The target was a response regulator transcription factor from Paenibacillus, possibly a single domain of it.

Target sequence: MKPNAKQEYNLTLREHQVLNLLVEGFNHREIANTLSISCHTSREYIARIYSKLHVSNRVQCVIKAIKINSENR

Starting antibody Fv, numbered sequentially along each chain: VH: EVKLQESGGGLVQPGGSMKLSCVASGFTFSNAAMSWVRQSPEKGLEWVAEINPFKYGSATHYAESVKGKFIISRDDSKSRLYLQMNSLRAEDTGIYYCVLIILRPPPKEYWGQGTSVTVSS VL: DIQLTQSPAFMAASPGEKVTITCSVSSSSIGDDVHWYQQKSETSPKPWIYGASNLASGVPVRFSGSGSGTSYSLTISSMEAEDAATYYCQQYYYDTVTFGGGTKLEIK

All structures and changes in binding described here were computational predictions, and none was checked by experiment.

## Mutant 1

Heavy Y56L with light D32I was predicted to be detrimental relative to the starting design. The pair replaced an aromatic ring and a negative charge with aliphatic side chains. Neither antibody could be placed reliably on the target, so no contacts explained the decline.

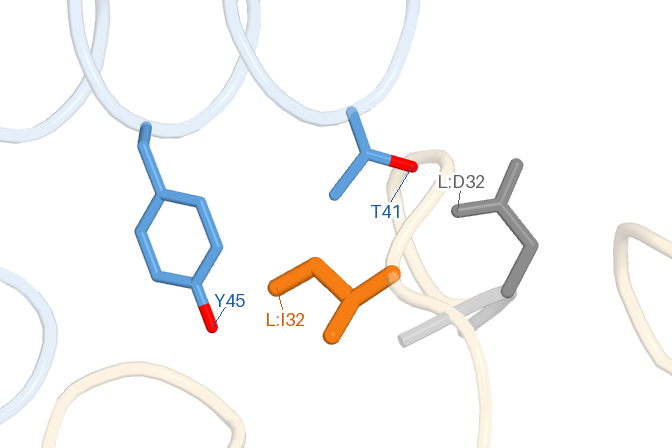
Light D32I near target T41 and Y45, with the old binder overlaid on the new pose (old side chain gray, new orange, target residues blue). Throughout, dashed lines are the polar contacts of just the one model drawn; the discussion ignores those that don't recur across predictions.

## Mutant 2

With heavy Y56K and light S29Q, S53Y and D95E, the antibody was expected to bind less strongly than the current lead, still the starting design. The mutations spanned heavy CDR-H2 and all three light loops, but the pose remained uncertain and offered no explanation.

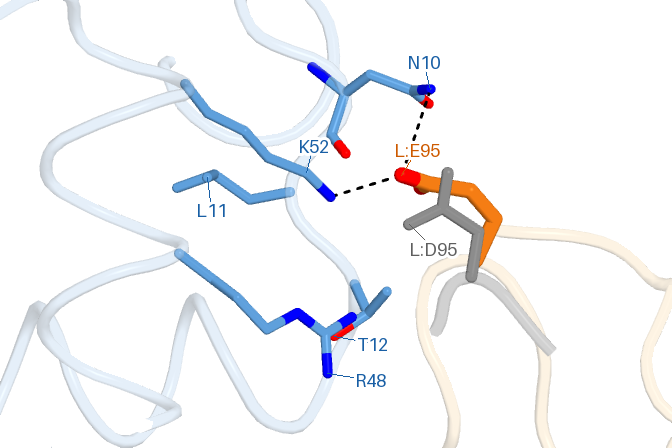
Light D95E with target N10, L11, T12, R48 and K52.

## Mutant 3

Once light D32V and G51E were made, the predicted grip loosened. Together they removed an acid from CDR-L1 and added one to CDR-L2, replacing a flexible glycine. Again there was no dependable pose to interpret.

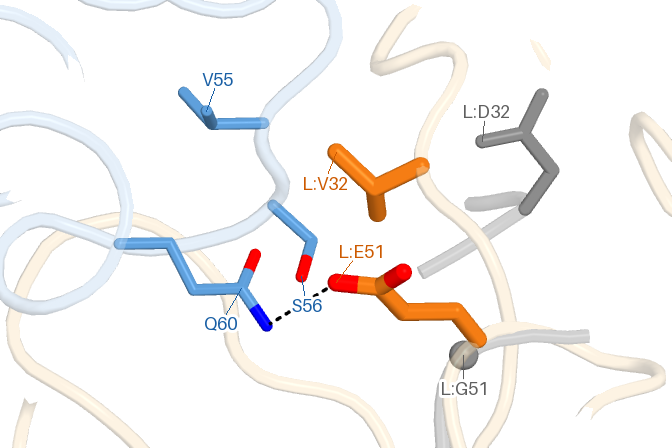
Light D32V and G51E near target V55, S56 and Q60, with the old binder overlaid on the new pose.

## Mutant 4

After light D32H and D95S, computed binding was weaker. These removed negative charges from CDR-L1 and CDR-L3, but with the pose unresolved, no particular interaction could be blamed. The starting design remained the current lead.

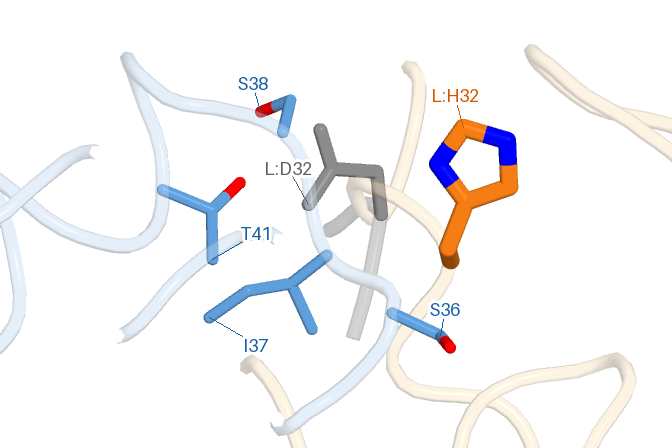
Light D32H with target S36, I37, S38 and T41.

## Mutant 5

Heavy P53N and K55N with light I30L and Y92F were predicted to be highly beneficial, and a well-defined pose emerged. In CDR-H2, heavy N55 hydrogen-bonded to the backbone of target I68, N69 and E71 and rested against I68, while heavy N53 only grazed target H16. Light L30 lay against target H40, and light F92 against target R14.

Asparagine's amide suits exposed backbone groups, such as those where this target helix ends, and removing a proline may have let the loop adjust. No mutation could be credited alone, and all four were carried forward.

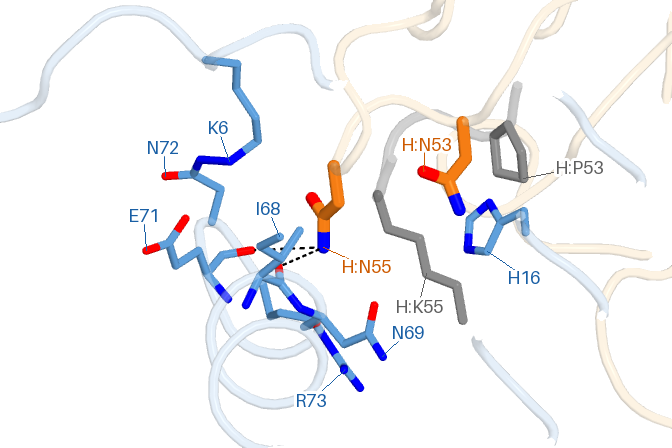
Heavy K55N and P53N with target H16, I68, N69 and E71.

## Mutant 6

The mutant carrying heavy Y56W and light Y94L appeared, in the model, to bind more strongly than the current lead. Heavy Y56 had sat among target L11, H16, L19, I68 and N69. Tryptophan kept the hydrogen bond to target N69 and also reached Y9, L53 and A65, suggesting that its larger ring filled this mostly hydrophobic pocket better.

In CDR-L3, light Y94 had leaned on target R48, whereas leucine also met target E44 and Y45. Either mutation may have helped, and both were kept, although heavy N52 lost a hydrogen bond to the target L11 backbone.

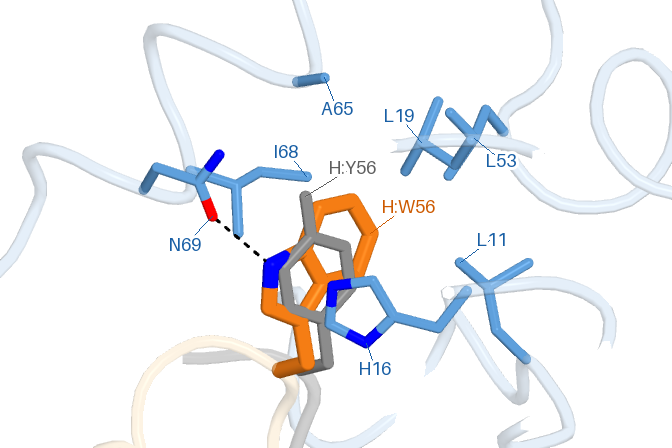
Heavy Y56W with target L11, H16, L19, L53, A65, I68 and N69.

## Mutant 7

Once heavy I51F and I102H were introduced, the modelled grip became far looser. Heavy I51 had brushed target L13, but phenylalanine made no lasting contact. In CDR-H3, the backbone of heavy I102 had hydrogen-bonded to target Q17, which histidine hardly reached.

The pose shifted, drawing heavy N52 off target L13 and heavy F54 off target K6 and N72, and new contacts elsewhere did not compensate. The bulky rings may have disturbed how the loops were supported.

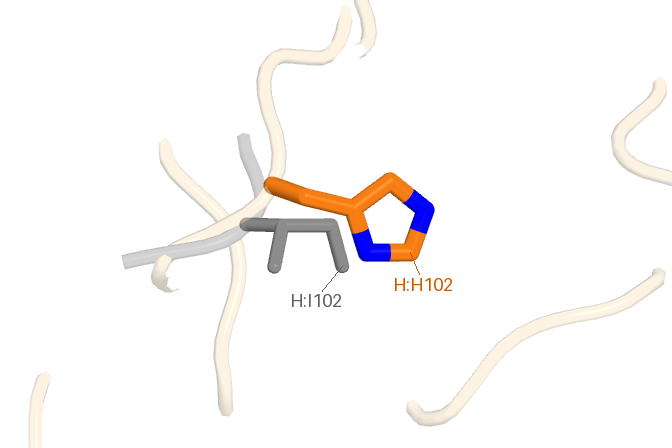
Heavy I102H, with no target residue near enough to be drawn.

## Mutant 8

After heavy P107L and light Y50W, the antibody was predicted to bind more tightly. Heavy P107 had only skimmed target R14 and L35, whereas leucine settled against target Q17. Nearby, heavy R104 gained contact with target N20, though heavy F54 left target K6. Light Y50, a framework residue, had made no stable contact, and tryptophan merely brushed target T34.

A better fit of CDR-H3 along the target helix was a plausible cause, although the mutations were not separated. Both entered the current lead.

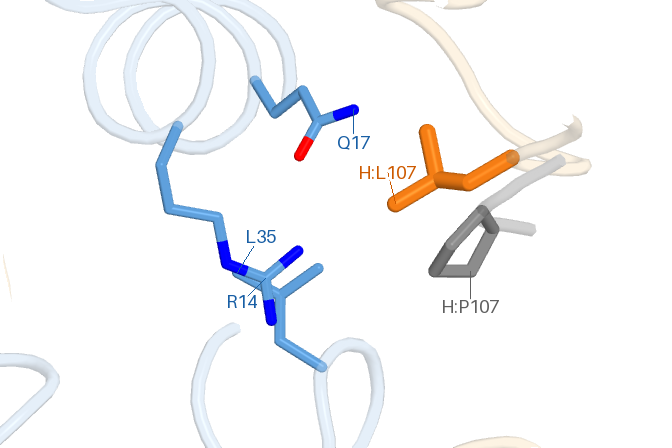
Heavy P107L with target R14, Q17 and L35.

## Mutant 9

The computed verdict on heavy N55D with R104Y was unfavorable. Heavy Y104 lay against target N20, as arginine had. Heavy D55 formed a salt bridge with target R73 but gave up the hydrogen bonds to the backbone of target I68, N69 and E71. Aspartate's side chain cannot donate to backbone carbonyls as asparagine's can, and an exposed salt bridge was probably a poor exchange.

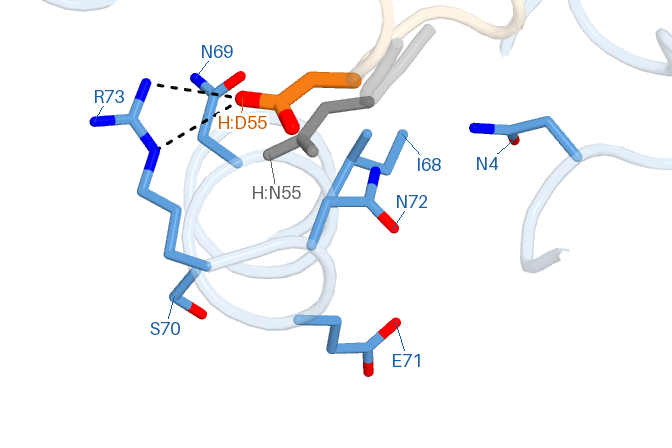
Heavy N55D with target I68, N69, E71 and R73.

## Mutant 10

With heavy A33L and I102Q and light D33N and F92D, predicted binding fell far below that of the current lead, and the pose became unreliable. Previously, heavy A33 had touched target L13, and the heavy I102 backbone had bonded to target Q17. Light D33 had held target S36 through backbone and side-chain hydrogen bonds, and light F92 had rested on target R14. Crowding at target L13 or loss of the aromatic ring could have contributed, but the cause was not isolated.

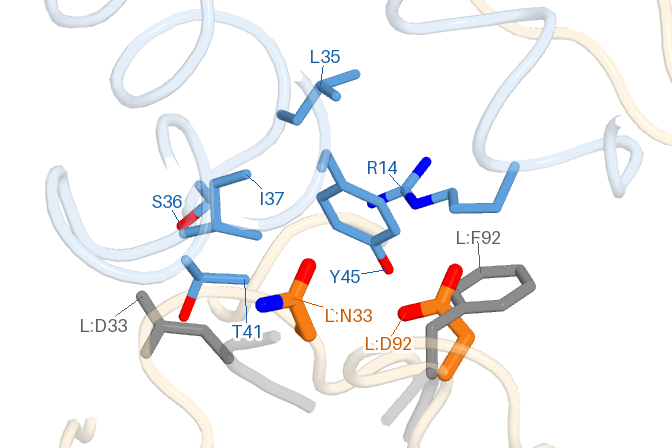
Light D33N and F92D overlaid on the earlier design's pose, with target R14, L35, S36 and I37.

## Mutant 11

Once light D33H and D95L were in place, the expected grip weakened sharply, and no trustworthy pose remained. Light D33 had hydrogen-bonded to target S36, and light D95 had formed a salt bridge with target R48. Leucine cannot pair with a charge, and histidine is bulkier than aspartate, so the light chain may have lost both attachments.

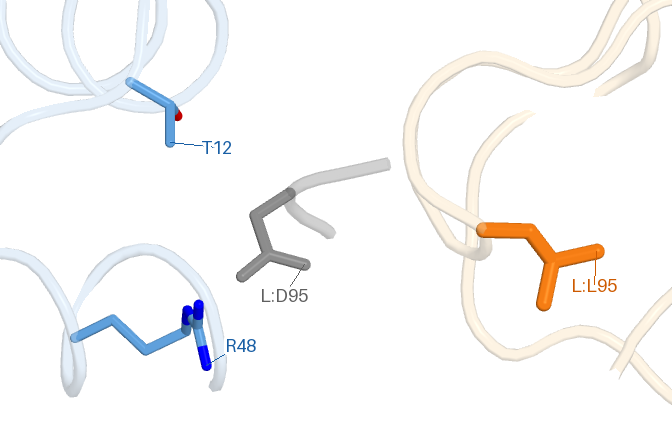
Light D95L overlaid on the earlier design's pose, with target T12 and R48.

## Mutant 12

After heavy R104T and light D32E, predicted binding was about the same, and the current lead was retained. Threonine kept the contact with target N20, suggesting that arginine's charge was dispensable there. Light D32 had formed a salt bridge with target R14 and lain against target I37, while the longer glutamate only grazed I37. That salt bridge apparently mattered little, unless the heavy mutation offset its loss.

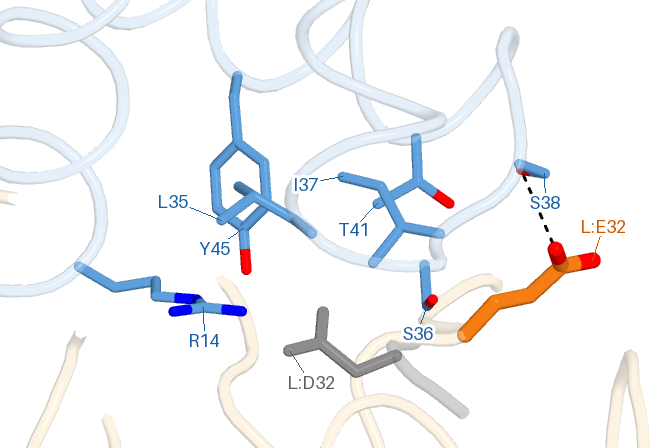
Light D32E with target R14, S36 and I37.

## Mutant 13

Heavy M34S, N52I and N55E with light D33L were predicted to be strongly detrimental. Heavy S34 lost methionine's faint contact with target L13. Heavy I52 kept contact with target L13 and added L11, but could not replace asparagine's hydrogen bond to target H16. Heavy E55 lost the bonds to the target backbone, only skimming I68, N69 and R73.

Light L33 preserved the backbone pairing with target S36 but not the side-chain bond. Elsewhere, heavy H61 lost its bond to target N10, and heavy L103 and L107 left target Q17. The accumulated losses probably outweighed the added hydrophobic contact.

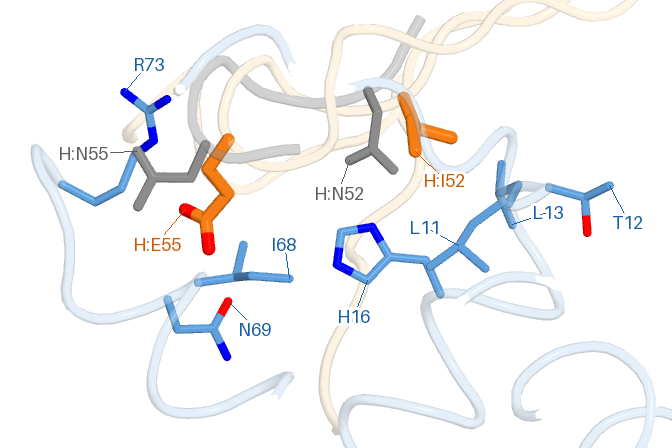
Heavy N55E and N52I with target L11, L13, H16, I68, N69 and R73.

## Mutant 14

The heavy W56Q and G57S mutant seemed, by prediction, to bind much less strongly than the current lead. Glutamine left the tryptophan's pocket and lay against target N72, while serine traded glycine's slight contacts with target N4 and Q7 for one with E8. Heavy F54 moved onto target Y9 and L11, and heavy N55 lost its bonds to target I68 and N69. A polar side chain likely suited the pocket poorly, though losing glycine may also have reshaped the loop.

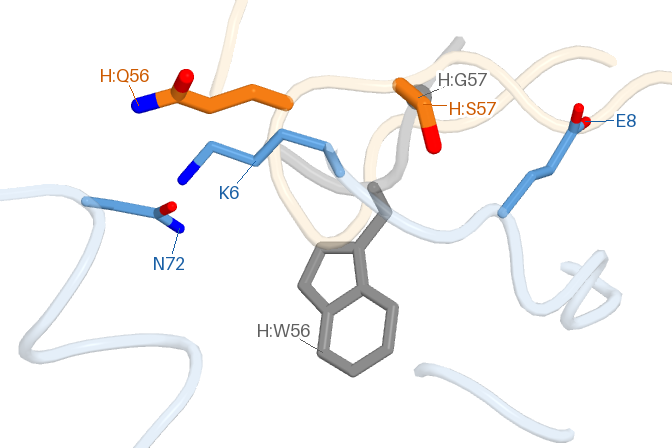
Heavy W56Q and G57S near target K6, E8 and N72, with the old binder overlaid on the new pose.

## Mutant 15

Once heavy W56V and S58M and light D32E and G51E were combined, the computed grip was far looser and the pose indeterminate. Heavy S58 had made no steady contact, and light D32E had been tolerated in mutant 12. Suspicion therefore fell mainly on valine, too short to fill the tryptophan's pocket, and on glutamate replacing light G51, whose backbone had hydrogen-bonded to target S36.

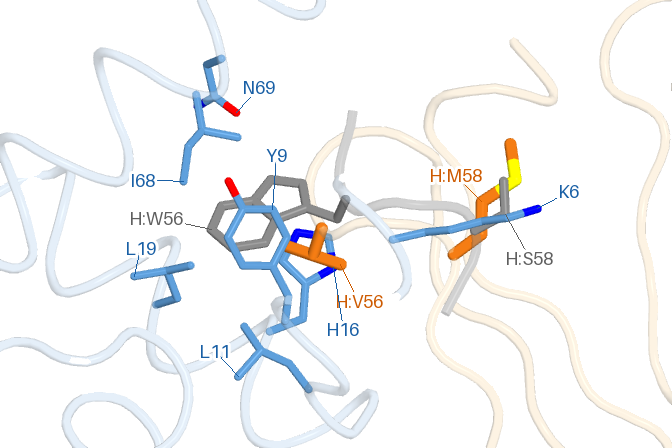
Heavy W56V and S58M with target Y9, L11, H16, L19, I68 and N69.

## Mutant 16

After heavy W56Y and light G51N, binding was predicted to be much weaker. Tyrosine kept the hydrogen bond to target N69 but no longer reached Y9, L53 or A65, reversing the pocket change of mutant 6. Light N51 touched target S36 and bonded to the target T34 backbone, replacing glycine's bond to S36. Heavy N52 and F54 gained contacts without rescuing the mutant. Shallower pocket filling probably contributed, though the glycine's loss may have too.

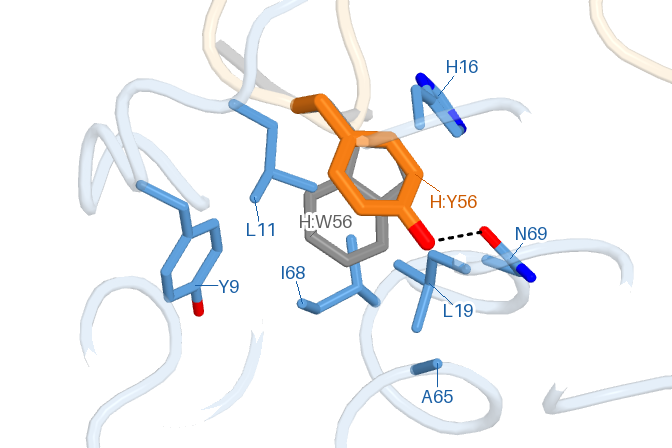
Heavy W56Y with target Y9, L11, H16, L19, A65, I68 and N69.

## Mutant 17

Heavy L103I with light L30F was predicted to be detrimental. Heavy I103 kept leucine's contacts with target H16 and Q17 and its backbone bond to N20, but lost L13. Light L30 had rested against target H40 and E44, whereas phenylalanine found no stable partner. Both sites seemed to favor leucine's shape over hydrophobicity alone.

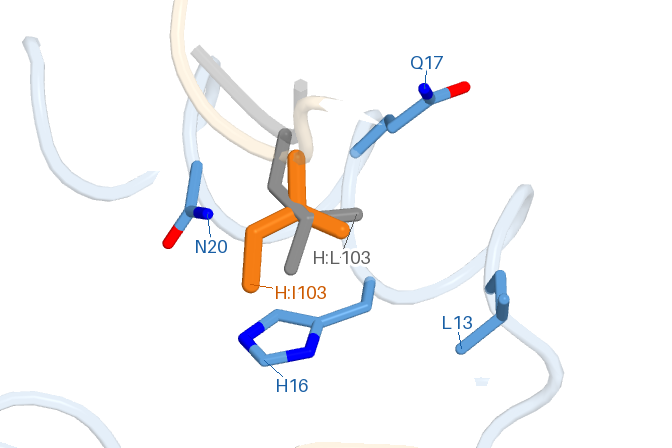
Heavy L103I with target L13, H16, Q17 and N20.

## What the predictions favored

The best design was mutant 8, predicted to bind far better than the start. It carried heavy P53N, K55N, Y56W and P107L, and light I30L, Y50W, Y92F and Y94L.

Final sequence: VH: EVKLQESGGGLVQPGGSMKLSCVASGFTFSNAAMSWVRQSPEKGLEWVAEINNFNWGSATHYAESVKGKFIISRDDSKSRLYLQMNSLRAEDTGIYYCVLIILRPPLKEYWGQGTSVTVSS VL: DIQLTQSPAFMAASPGEKVTITCSVSSSSLGDDVHWYQQKSETSPKPWIWGASNLASGVPVRFSGSGSGTSYSLTISSMEAEDAATYYCQQFYLDTVTFGGGTKLEIK

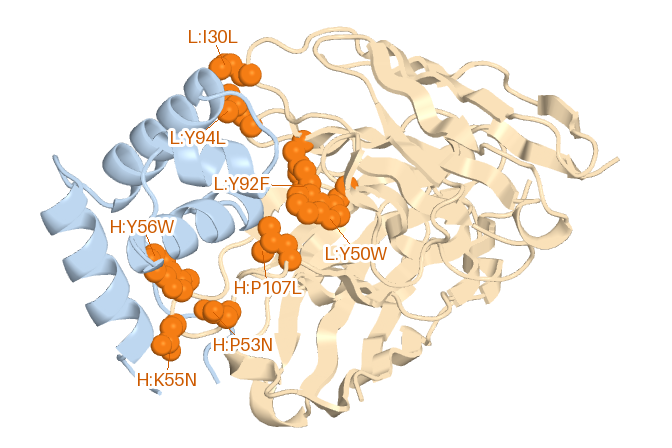
The whole final complex, with the target pale blue, the binder pale orange and side chains that differ from the start as orange spheres.

The predictions favored tryptophan at heavy 56, filling the pocket around target Y9, L11, L19, L53, A65 and I68. Beside it, they favored neutral amides: heavy N55 for the backbone of target I68, N69 and E71, and heavy N52 for target H16. Heavy A33, L103 and L107 supplied nonpolar contact along the target helix from L13 to Q17.

On the light chain, the favored arrangement placed L30 against target H40 and E44, F92 against R14, and L94 against E44, Y45 and R48. It kept light D33 and G51 at target S36, and light D95 paired with target R48. Heavy 104 and light 32 appeared more tolerant.

Because mutations came in groups, each preference remained an inference. The predictions argued against smaller residues at heavy 56, acids at heavy 55, rings at heavy 51 and 102 or light 30, and replacing light D33, G51 or D95.